# A nanobody against a DUF7660 domain-containing protein

The target is a DUF7660 domain-containing protein from Actinomycetes, possibly just one domain of it. All structures and binding effects described here are computed and have not been tested by experiment.

Target sequence: MTMPAPDLSGITSRQELAAYLLRLAQRVEQGEIRQENEQSVDYVKAAAYWTRSMHGFFANQGKETPEQPDWALIAMIFSAAFIYE

Starting nanobody: QVQLVESGGGSVQAGGSLRLSCAASGTIGGIFVMGWFRQAPGKEREGVAALNLLEGSTYYADSVKGRFTVSLDNAKNTVYLQMNSLKPEDTALYYCAARALGRRSSGSAGSSIYWGQGTQVTVSA

Co-folded model of the target and the binder:
């Protein structure tokens, strides 16, 4: 009944992460994803702020915040940084 | 912050088609999922179709697979639901929904769900 949440759990290797990041960049370039943080410094800041506060994102989905980084979490940080204001 | 306005509902005979539109406005930059839900009289609201903007994936309820297509026009901030081969059981109030990341000012990366007011679809036998 609830809106589906993003699930990047299929990203389990550095090769899959790299492929995902290239697709993500393509989608931004093609206008499929809004780029709210157009300057690279602002993008990095957004990544930092989202990472510090990510517990809210996982809690809204009934999930624990990951205790260890993995490839999927890295993919999520890169994705969120484009749109986290 | 995010306002969603549906349109395109109406009455159609079984086998017909309709296209629903949902225009998003406001602080739409954080939206990462958009989709459609429906609620028939006396039933619980159910998910119909969704587009995950971060993963690029689509989701469809089994009852509509192959008949409904969700799509997005980012330039117009509008999500569409193309409904083909409509059946009387598709009769429902259709809601647009969006999930957006929380804002930095809240101190949390949580997310919020926004809903439109709904548009009626009626399919007669």
């Amino acid at each position: 009944m609830t809106m589906p949440a993003p699930d990047l759990s299929g990203i389990t290797s550095r090769q899959e992460l790299a492929a995902y990041l290239l697709r993500l960049a393509q989608r931004v370039e093609q206008g499929e994803i809004r780029q709210e943080n157009e300057q690279s410094v602002d993008y990095v800041k957004a990544a930092a702020y989202w990472t510090r506060s990510m517990h809210g994102f996982f809690a809204n989905q009934g999930k624990e915040t990951p205790e260890q980084p993995d490839w999927a979490l890295i993919a999520m940080i890169f994705s969120a940084a484009f749109i986290y204001e | 912050q995010v306002q969603l306005v549906e349109s395109g509902g109406g009455s159609v005979q079984a086998g017909g088609s309709l296209r629903l539109s949902c225009a998003a406005s406001g602080t739409i930059g954080g939206i990462f999922v958009m989709g459609w839900f429906r609620q028939a009289p006396g039933k619980e609201r159910e998910g119909v179709a969704a587009l995950n903007l971060l993963e690029g994936s689509t989701y469809y309820a089994d009852s509509v697979k192959g008949r409904f297509t969700v799509s997005l026009d980012n330039a117009k901030n509008t999500v569409y639901l193309q409904m083909n081969s409509l059946k009387p059981e598709d009769t429902a109030l259709y809601y647009c929904a969006a999930r957006a990341l929380g804002r930095r000012s809240s101190g949390s990366a949580g997310s919020s769900i926004y809903w439109g007011q709904g548009t009626q679809v009626t399919v007669s036998a």

Numbering runs sequentially along each chain, not by an antibody scheme. The target's N-terminal loop lies across the binder, with M3 against binder V33, F37, A97, R99 and I113, and P6 against F32, N52 and E55. The CDR2 backbone hydrogen-bonds to target Y20 and R27, while CDR3 covers a helical face around W50 and S53 and reaches Y84 and E85. Each round applies edits to the binder that is the best design so far and is judged against it.

## Round 1: F32K+A98W+S108H

F32K+A98W+S108H is predicted to impair binding. The variant has no reliable docked structure. Binder F32 originally rests on target P6 and F57, a nonpolar setting that may suit lysine poorly, while the other edits enlarge residues at the margin of contact. The starting design stays.

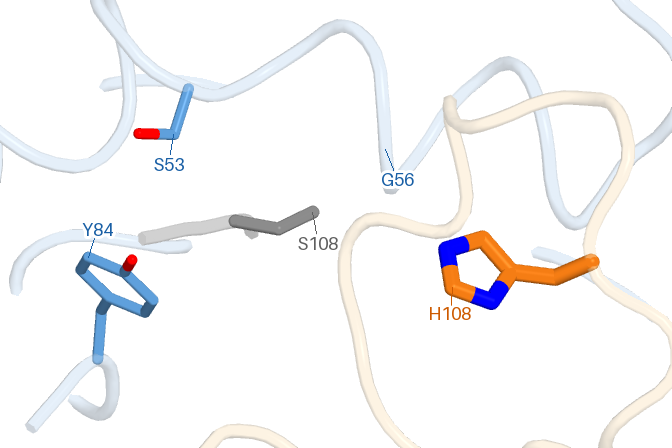
S108H near target S53, G56 and Y84, overlaid on the earlier design's pose, with the old side chain gray, the new one orange and target residues blue. Only one of the repeated predictions is pictured each time, with dashes for its possible hydrogen bonds; some don't hold up in repeat predictions, and the text doesn't count them.

## Round 2: I31S+G107R+S108R

Predicted affinity decreases with I31S+G107R+S108R, and the edits are dropped. Binder I31 only grazes target I83, but the G107 backbone hydrogen-bonds to target S53. Adjacent arginines might crowd that turn, though the modeled placement is too uncertain to tell.

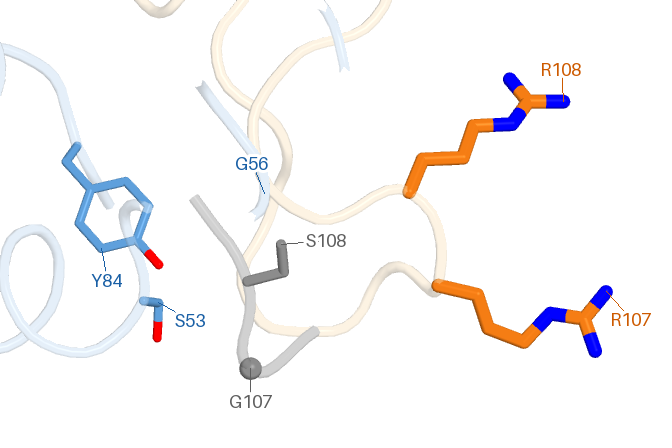
G107R and S108R, overlaid on the earlier design's pose, near target S53, G56 and Y84.

## Round 3: F32L+L54I

F32L+L54I is predicted to improve binding greatly, and both edits carry forward. In CDR1, L32 keeps target P6 but gives up F57. In CDR2, I54 retains leucine's backbone hydrogen bonds to target Y20 and R27 and its contact with S79, and adds P6, L8 and M76. Binder R99 also gains contact with target P4 and A5. Isoleucine branches nearer the backbone and may fit this hydrophobic pocket better, although the two edits cannot be separated.

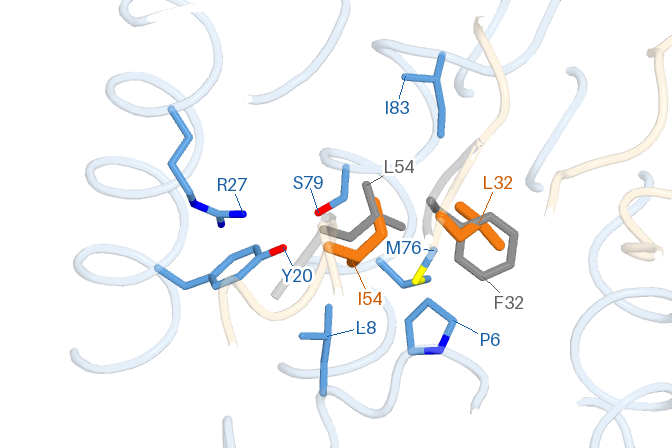
L54I and F32L with target P6, L8, Y20, R27, M76, S79 and I83.

## Round 4: A97L+R104K+I113D

A97L+R104K+I113D is predicted to be very harmful and is discarded. No dependable pose emerges. Binder A97 and I113 normally flank target M3, so the edits bring bulk and charge to a methionine's surroundings. Lysine also lacks the flat guanidinium group of R104, which lies against target A46, Y49, Y84 and E85 and hydrogen-bonds to the Y84 backbone.

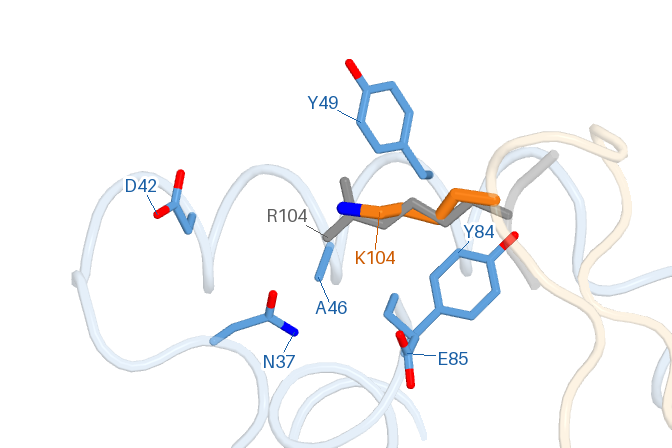
R104K with target N37, D42, A46, Y49, Y84 and E85.

## Round 5: N52D+I54L

With N52D+I54L, predicted affinity decreases sharply, so neither edit is kept. Binder D52, like the asparagine, only brushes the target's N-terminal loop. L54 loses target L8, M76 and the Y20 hydrogen bond, and neighboring binder E55 releases P6 and D7. CDR2 appears less well seated.

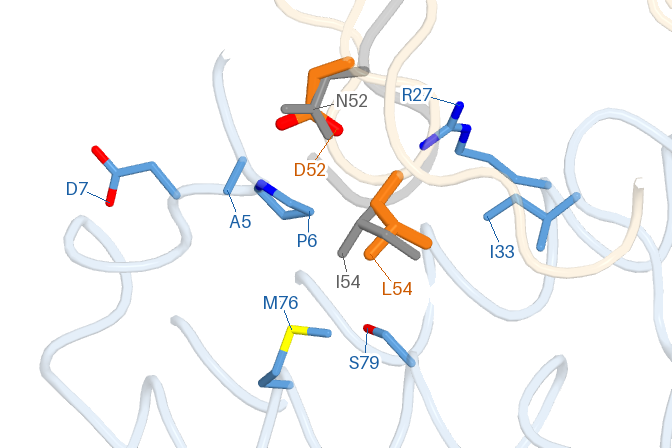
I54L and N52D with target A5, P6, D7, R27, M76 and S79.

## Round 6: R103Y+S111T

R103Y+S111T is predicted to impair binding severely and is set aside. In this design, binder R103 only skims target Y84 and E85, while S111 hydrogen-bonds to target N60. Threonine's methyl group could disturb that geometry, but without a trustworthy pose the cause stays open.

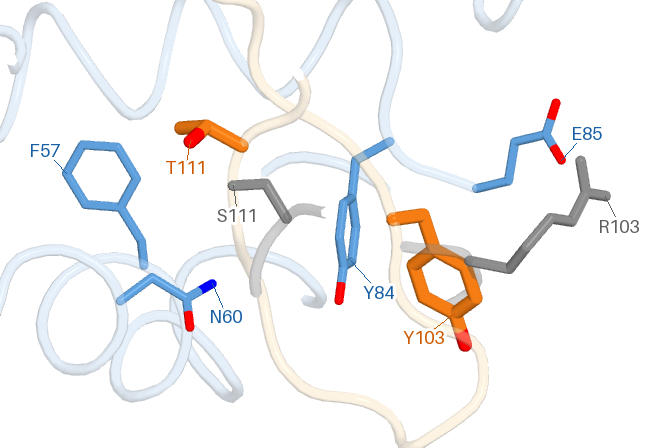
R103Y and S111T with target F57, N60, Y84 and E85.

## Round 7: I54L+E55S

Predicted affinity decreases greatly with I54L+E55S, which is not retained. This time binder L54 touches target L8 and M76 but loses P6, S79 and the hydrogen bonds to Y20 and R27. S55 gives up glutamate's hydrogen bond to the target D7 backbone, although binder N52 takes it over. Again, leucine covers only part of the pocket.

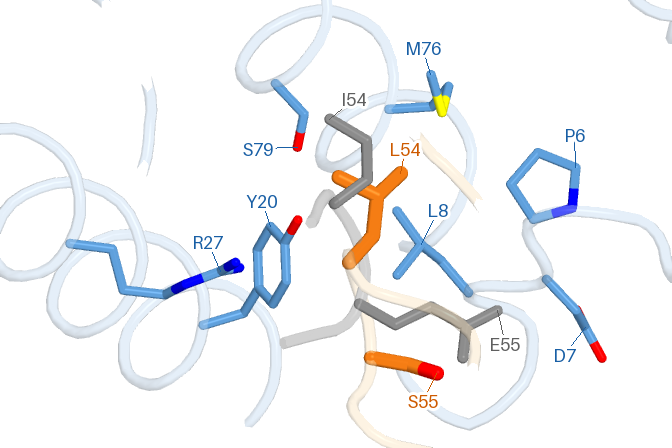
I54L and E55S with target P6, D7, L8, Y20, R27, M76 and S79.

## Round 8: V33L+R103Q+I113W

V33L+R103Q+I113W is predicted to be strongly harmful and goes no further. Binder V33 and I113 both touch target M3, and enlarging them together may leave it too little room. R103Q also removes a charge near target E85. The variant cannot be placed reliably enough to check either idea.

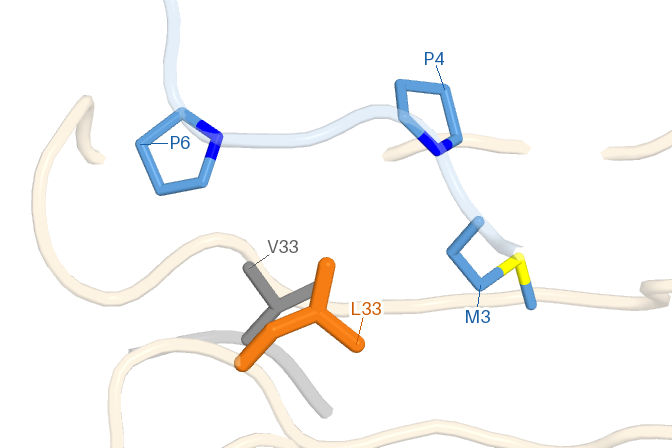
V33L with target M3, P4 and P6.

## Round 9: L32D+I54L+S108I

L32D+I54L+S108I is predicted to impair binding greatly, leaving the round 3 design in place. The model finds no convincing complex. Aspartate puts a charge where binder L32 meets the nonpolar ring of target P6, a plausible penalty, but the altered pocket residue and the bulkier 108 may also contribute.

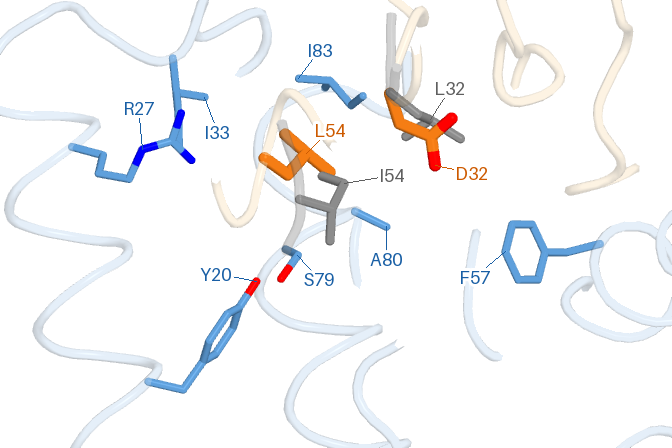
I54L and L32D with target Y20, R27, F57, S79, A80 and I83.

## Round 10: G29S+G56A+G110R

Predicted affinity increases with G29S+G56A+G110R, which becomes the best design so far. Each binder glycine had little contact with the target. Now S29 touches target E36 and hydrogen-bonds to E85, A56 leans on R27, and R110 lies against target G56. These additions at the rim seem to outweigh the lost hydrogen bond between binder I54 and target R27.

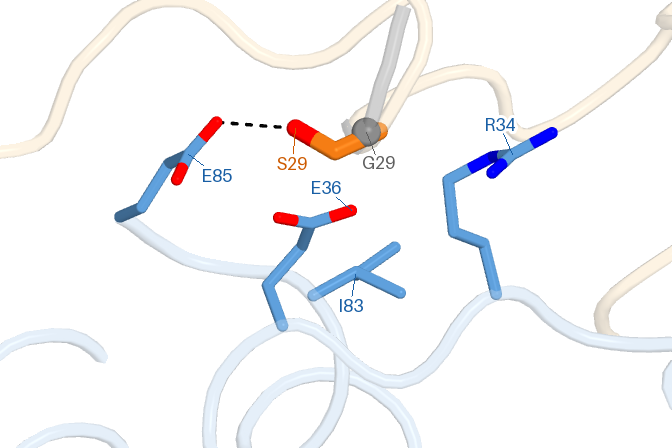
G29S with target R34, E36, I83 and E85.

## Round 11: S29R+E55L+A109G

S29R+E55L+A109G is predicted to be very harmful and is rejected. Binder R29 forms salt bridges with target E36 and E85 but approaches the like-charged R34. L55 trades target P6 and D7 for L8. G109 keeps its backbone hydrogen bonds yet loses alanine's packing against target W50, S53 and Y84. The salt bridges apparently cannot offset the other changes.

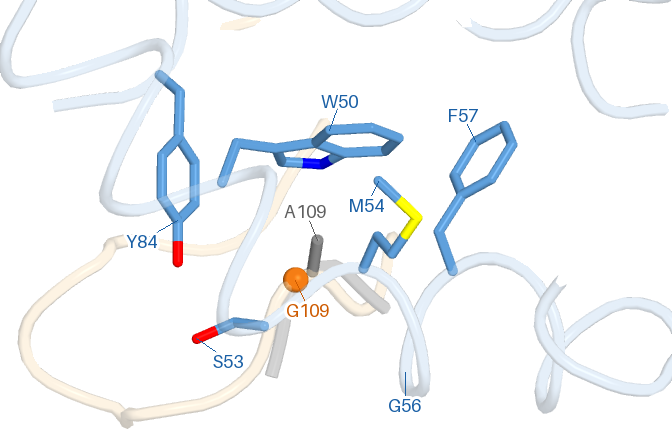
A109G with target W50, S53, M54, G56, F57 and Y84.

## Round 12: I54M+S108I

A large decrease in predicted affinity follows I54M+S108I, so both edits are dropped. Binder M54 exchanges target L8 for A80 and keeps the other pocket contacts, while I108 remains marginal. The hydrogen bond to target S53 passes from binder G107 to A109. Such modest shifts do not explain the size of the effect.

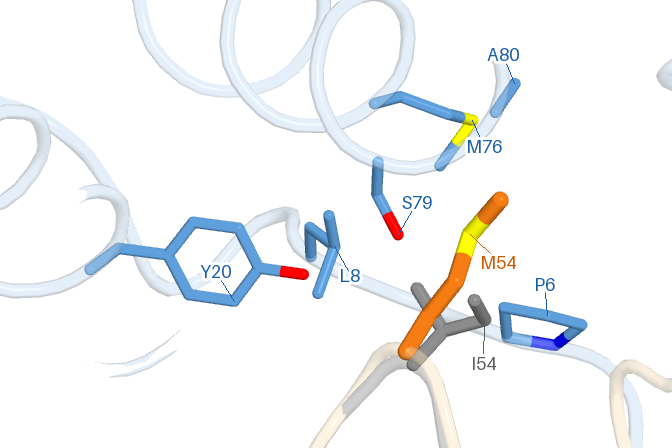
I54M with target P6, L8, Y20, M76, S79 and A80.

## Round 13: N52D+E55S+A56E

N52D+E55S+A56E is predicted to improve binding, and all three edits carry forward. Binder D52 settles on target P6 and takes over the D7 backbone hydrogen bond as S55 withdraws. E56 adds salt bridges to target R23 and R27, despite nearby E32, and binder I54 regains its R27 hydrogen bond. N52D and E55S fared poorly alongside I54L, which suggests that their value depends on their neighbors or that the leucine was responsible.

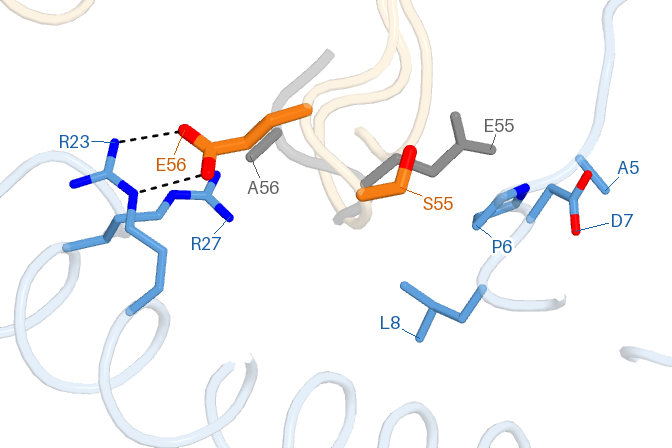
E55S and A56E with target A5, P6, D7, L8, R23 and R27.

## Round 14: V33F+E56W+A109I

V33F+E56W+A109I is predicted to impair binding markedly and is not adopted. Binder F33 loses target A5 and P6. W56 spreads over target Y20, R23, L24 and R27 but forfeits the salt bridges, and the CDR2 backbone lets go of R27. I109 adds packing against target F57. The extra nonpolar contact seems a poor exchange for what is lost.

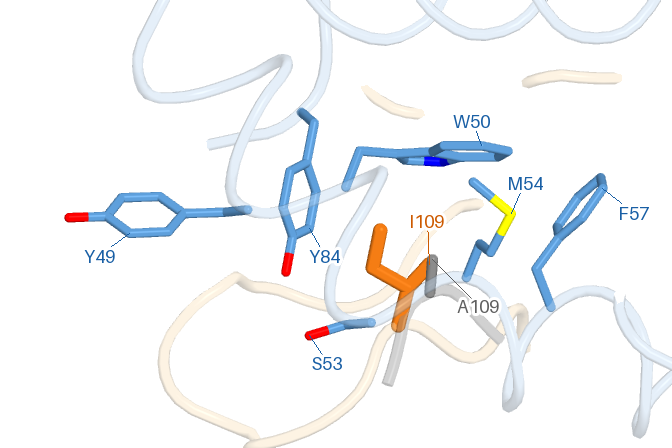
A109I with target Y49, W50, S53, M54, F57 and Y84.

## Round 15: R99N+R103Y

Predicted affinity decreases with R99N+R103Y, and the round 13 design stays. Binder R99 hydrogen-bonds to the backbone of target M3 and P4 and lies along P4 and A5, whereas the shorter N99 only rests against M3. Y103 gains contact with target E85, seemingly too little to compensate.

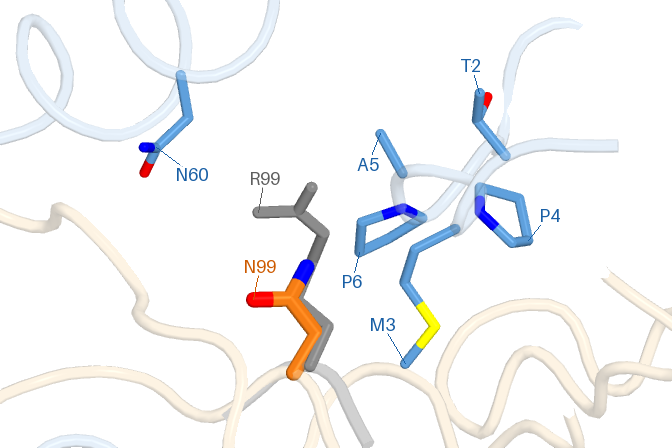
R99N with target T2, M3, P4, A5, P6 and N60.

## Round 16: L32F+D52W+S108P

L32F+D52W+S108P is predicted to be severely harmful and is discarded. Its placement on the target is uncertain. Larger rings at binder 32 and 52 may crowd target P6, tryptophan cannot reproduce aspartate's hydrogen bond to D7, and proline restricts the CDR3 backbone.

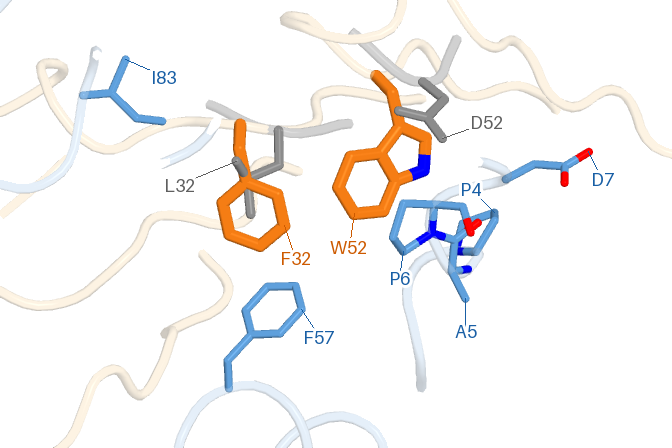
D52W and L32F with target P4, A5, P6, D7, F57 and I83.

## Round 17: G30Y+S55N+A97G

G30Y+S55N+A97G is predicted to impair binding, so these edits are left out. Binder Y30 gains packing against target I83, and N55 hydrogen-bonds to the D7 backbone. However, G97 nearly loses target M3, and binder S29 no longer packs against E36. Those losses may matter more than the gains.

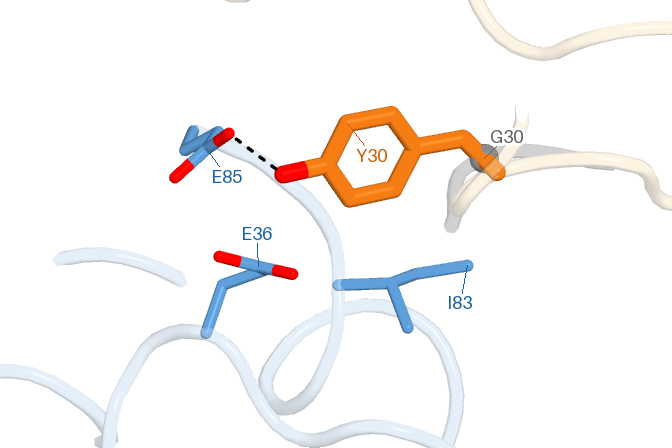
G30Y with target E36, I83 and E85.

## The resulting design

The best design overall comes from round 13 and is predicted to bind far better than the start, with a confidently modeled interface. It differs by G29S+F32L+N52D+L54I+E55S+G56E+G110R.

Final nanobody: QVQLVESGGGSVQAGGSLRLSCAASGTISGILVMGWFRQAPGKEREGVAALDLISESTYYADSVKGRFTVSLDNAKNTVYLQMNSLKPEDTALYYCAARALGRRSSGSARSSIYWGQGTQVTVSA

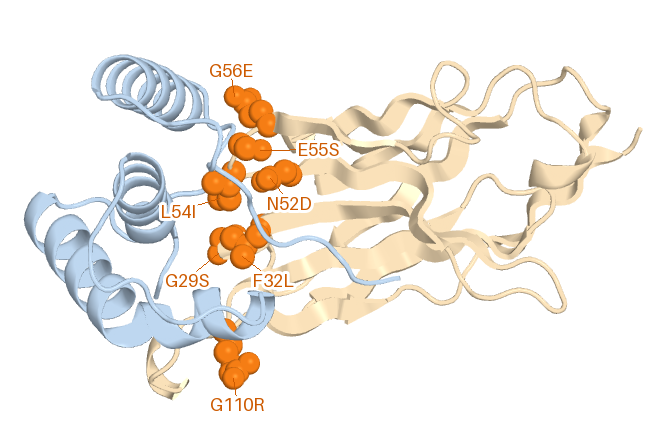
The whole final complex, with the target pale blue, the binder pale orange and side chains that differ from the start as orange spheres.

## What this target wants from a binder

Because edits always came in groups, preferences at single positions are inferences. The predictions favor a close fit around the target's N-terminal loop: nonpolar binder L32, V33, F37, A97 and I113 beside M3 and P6, with the long R99 and the short, acidic D52 hydrogen-bonding to the loop's backbone.

In CDR2, they favor isoleucine at 54 among target P6, L8 and S79, backbone hydrogen bonds to Y20 and R27, and glutamate at 56 facing R23 and R27. In CDR3, they favor keeping R104 against target Y49 and Y84, a small alanine at 109 by W50, and serine at 111 for N60. Binder S29 and R110 add contacts at the rim.

The predictions argue against charge at binder 32, added bulk around target M3 and P6, and leucine or methionine at 54. Every variant that replaced binder S108 also fared worse. New contacts appear most useful when they leave the existing packing and backbone hydrogen bonds largely intact.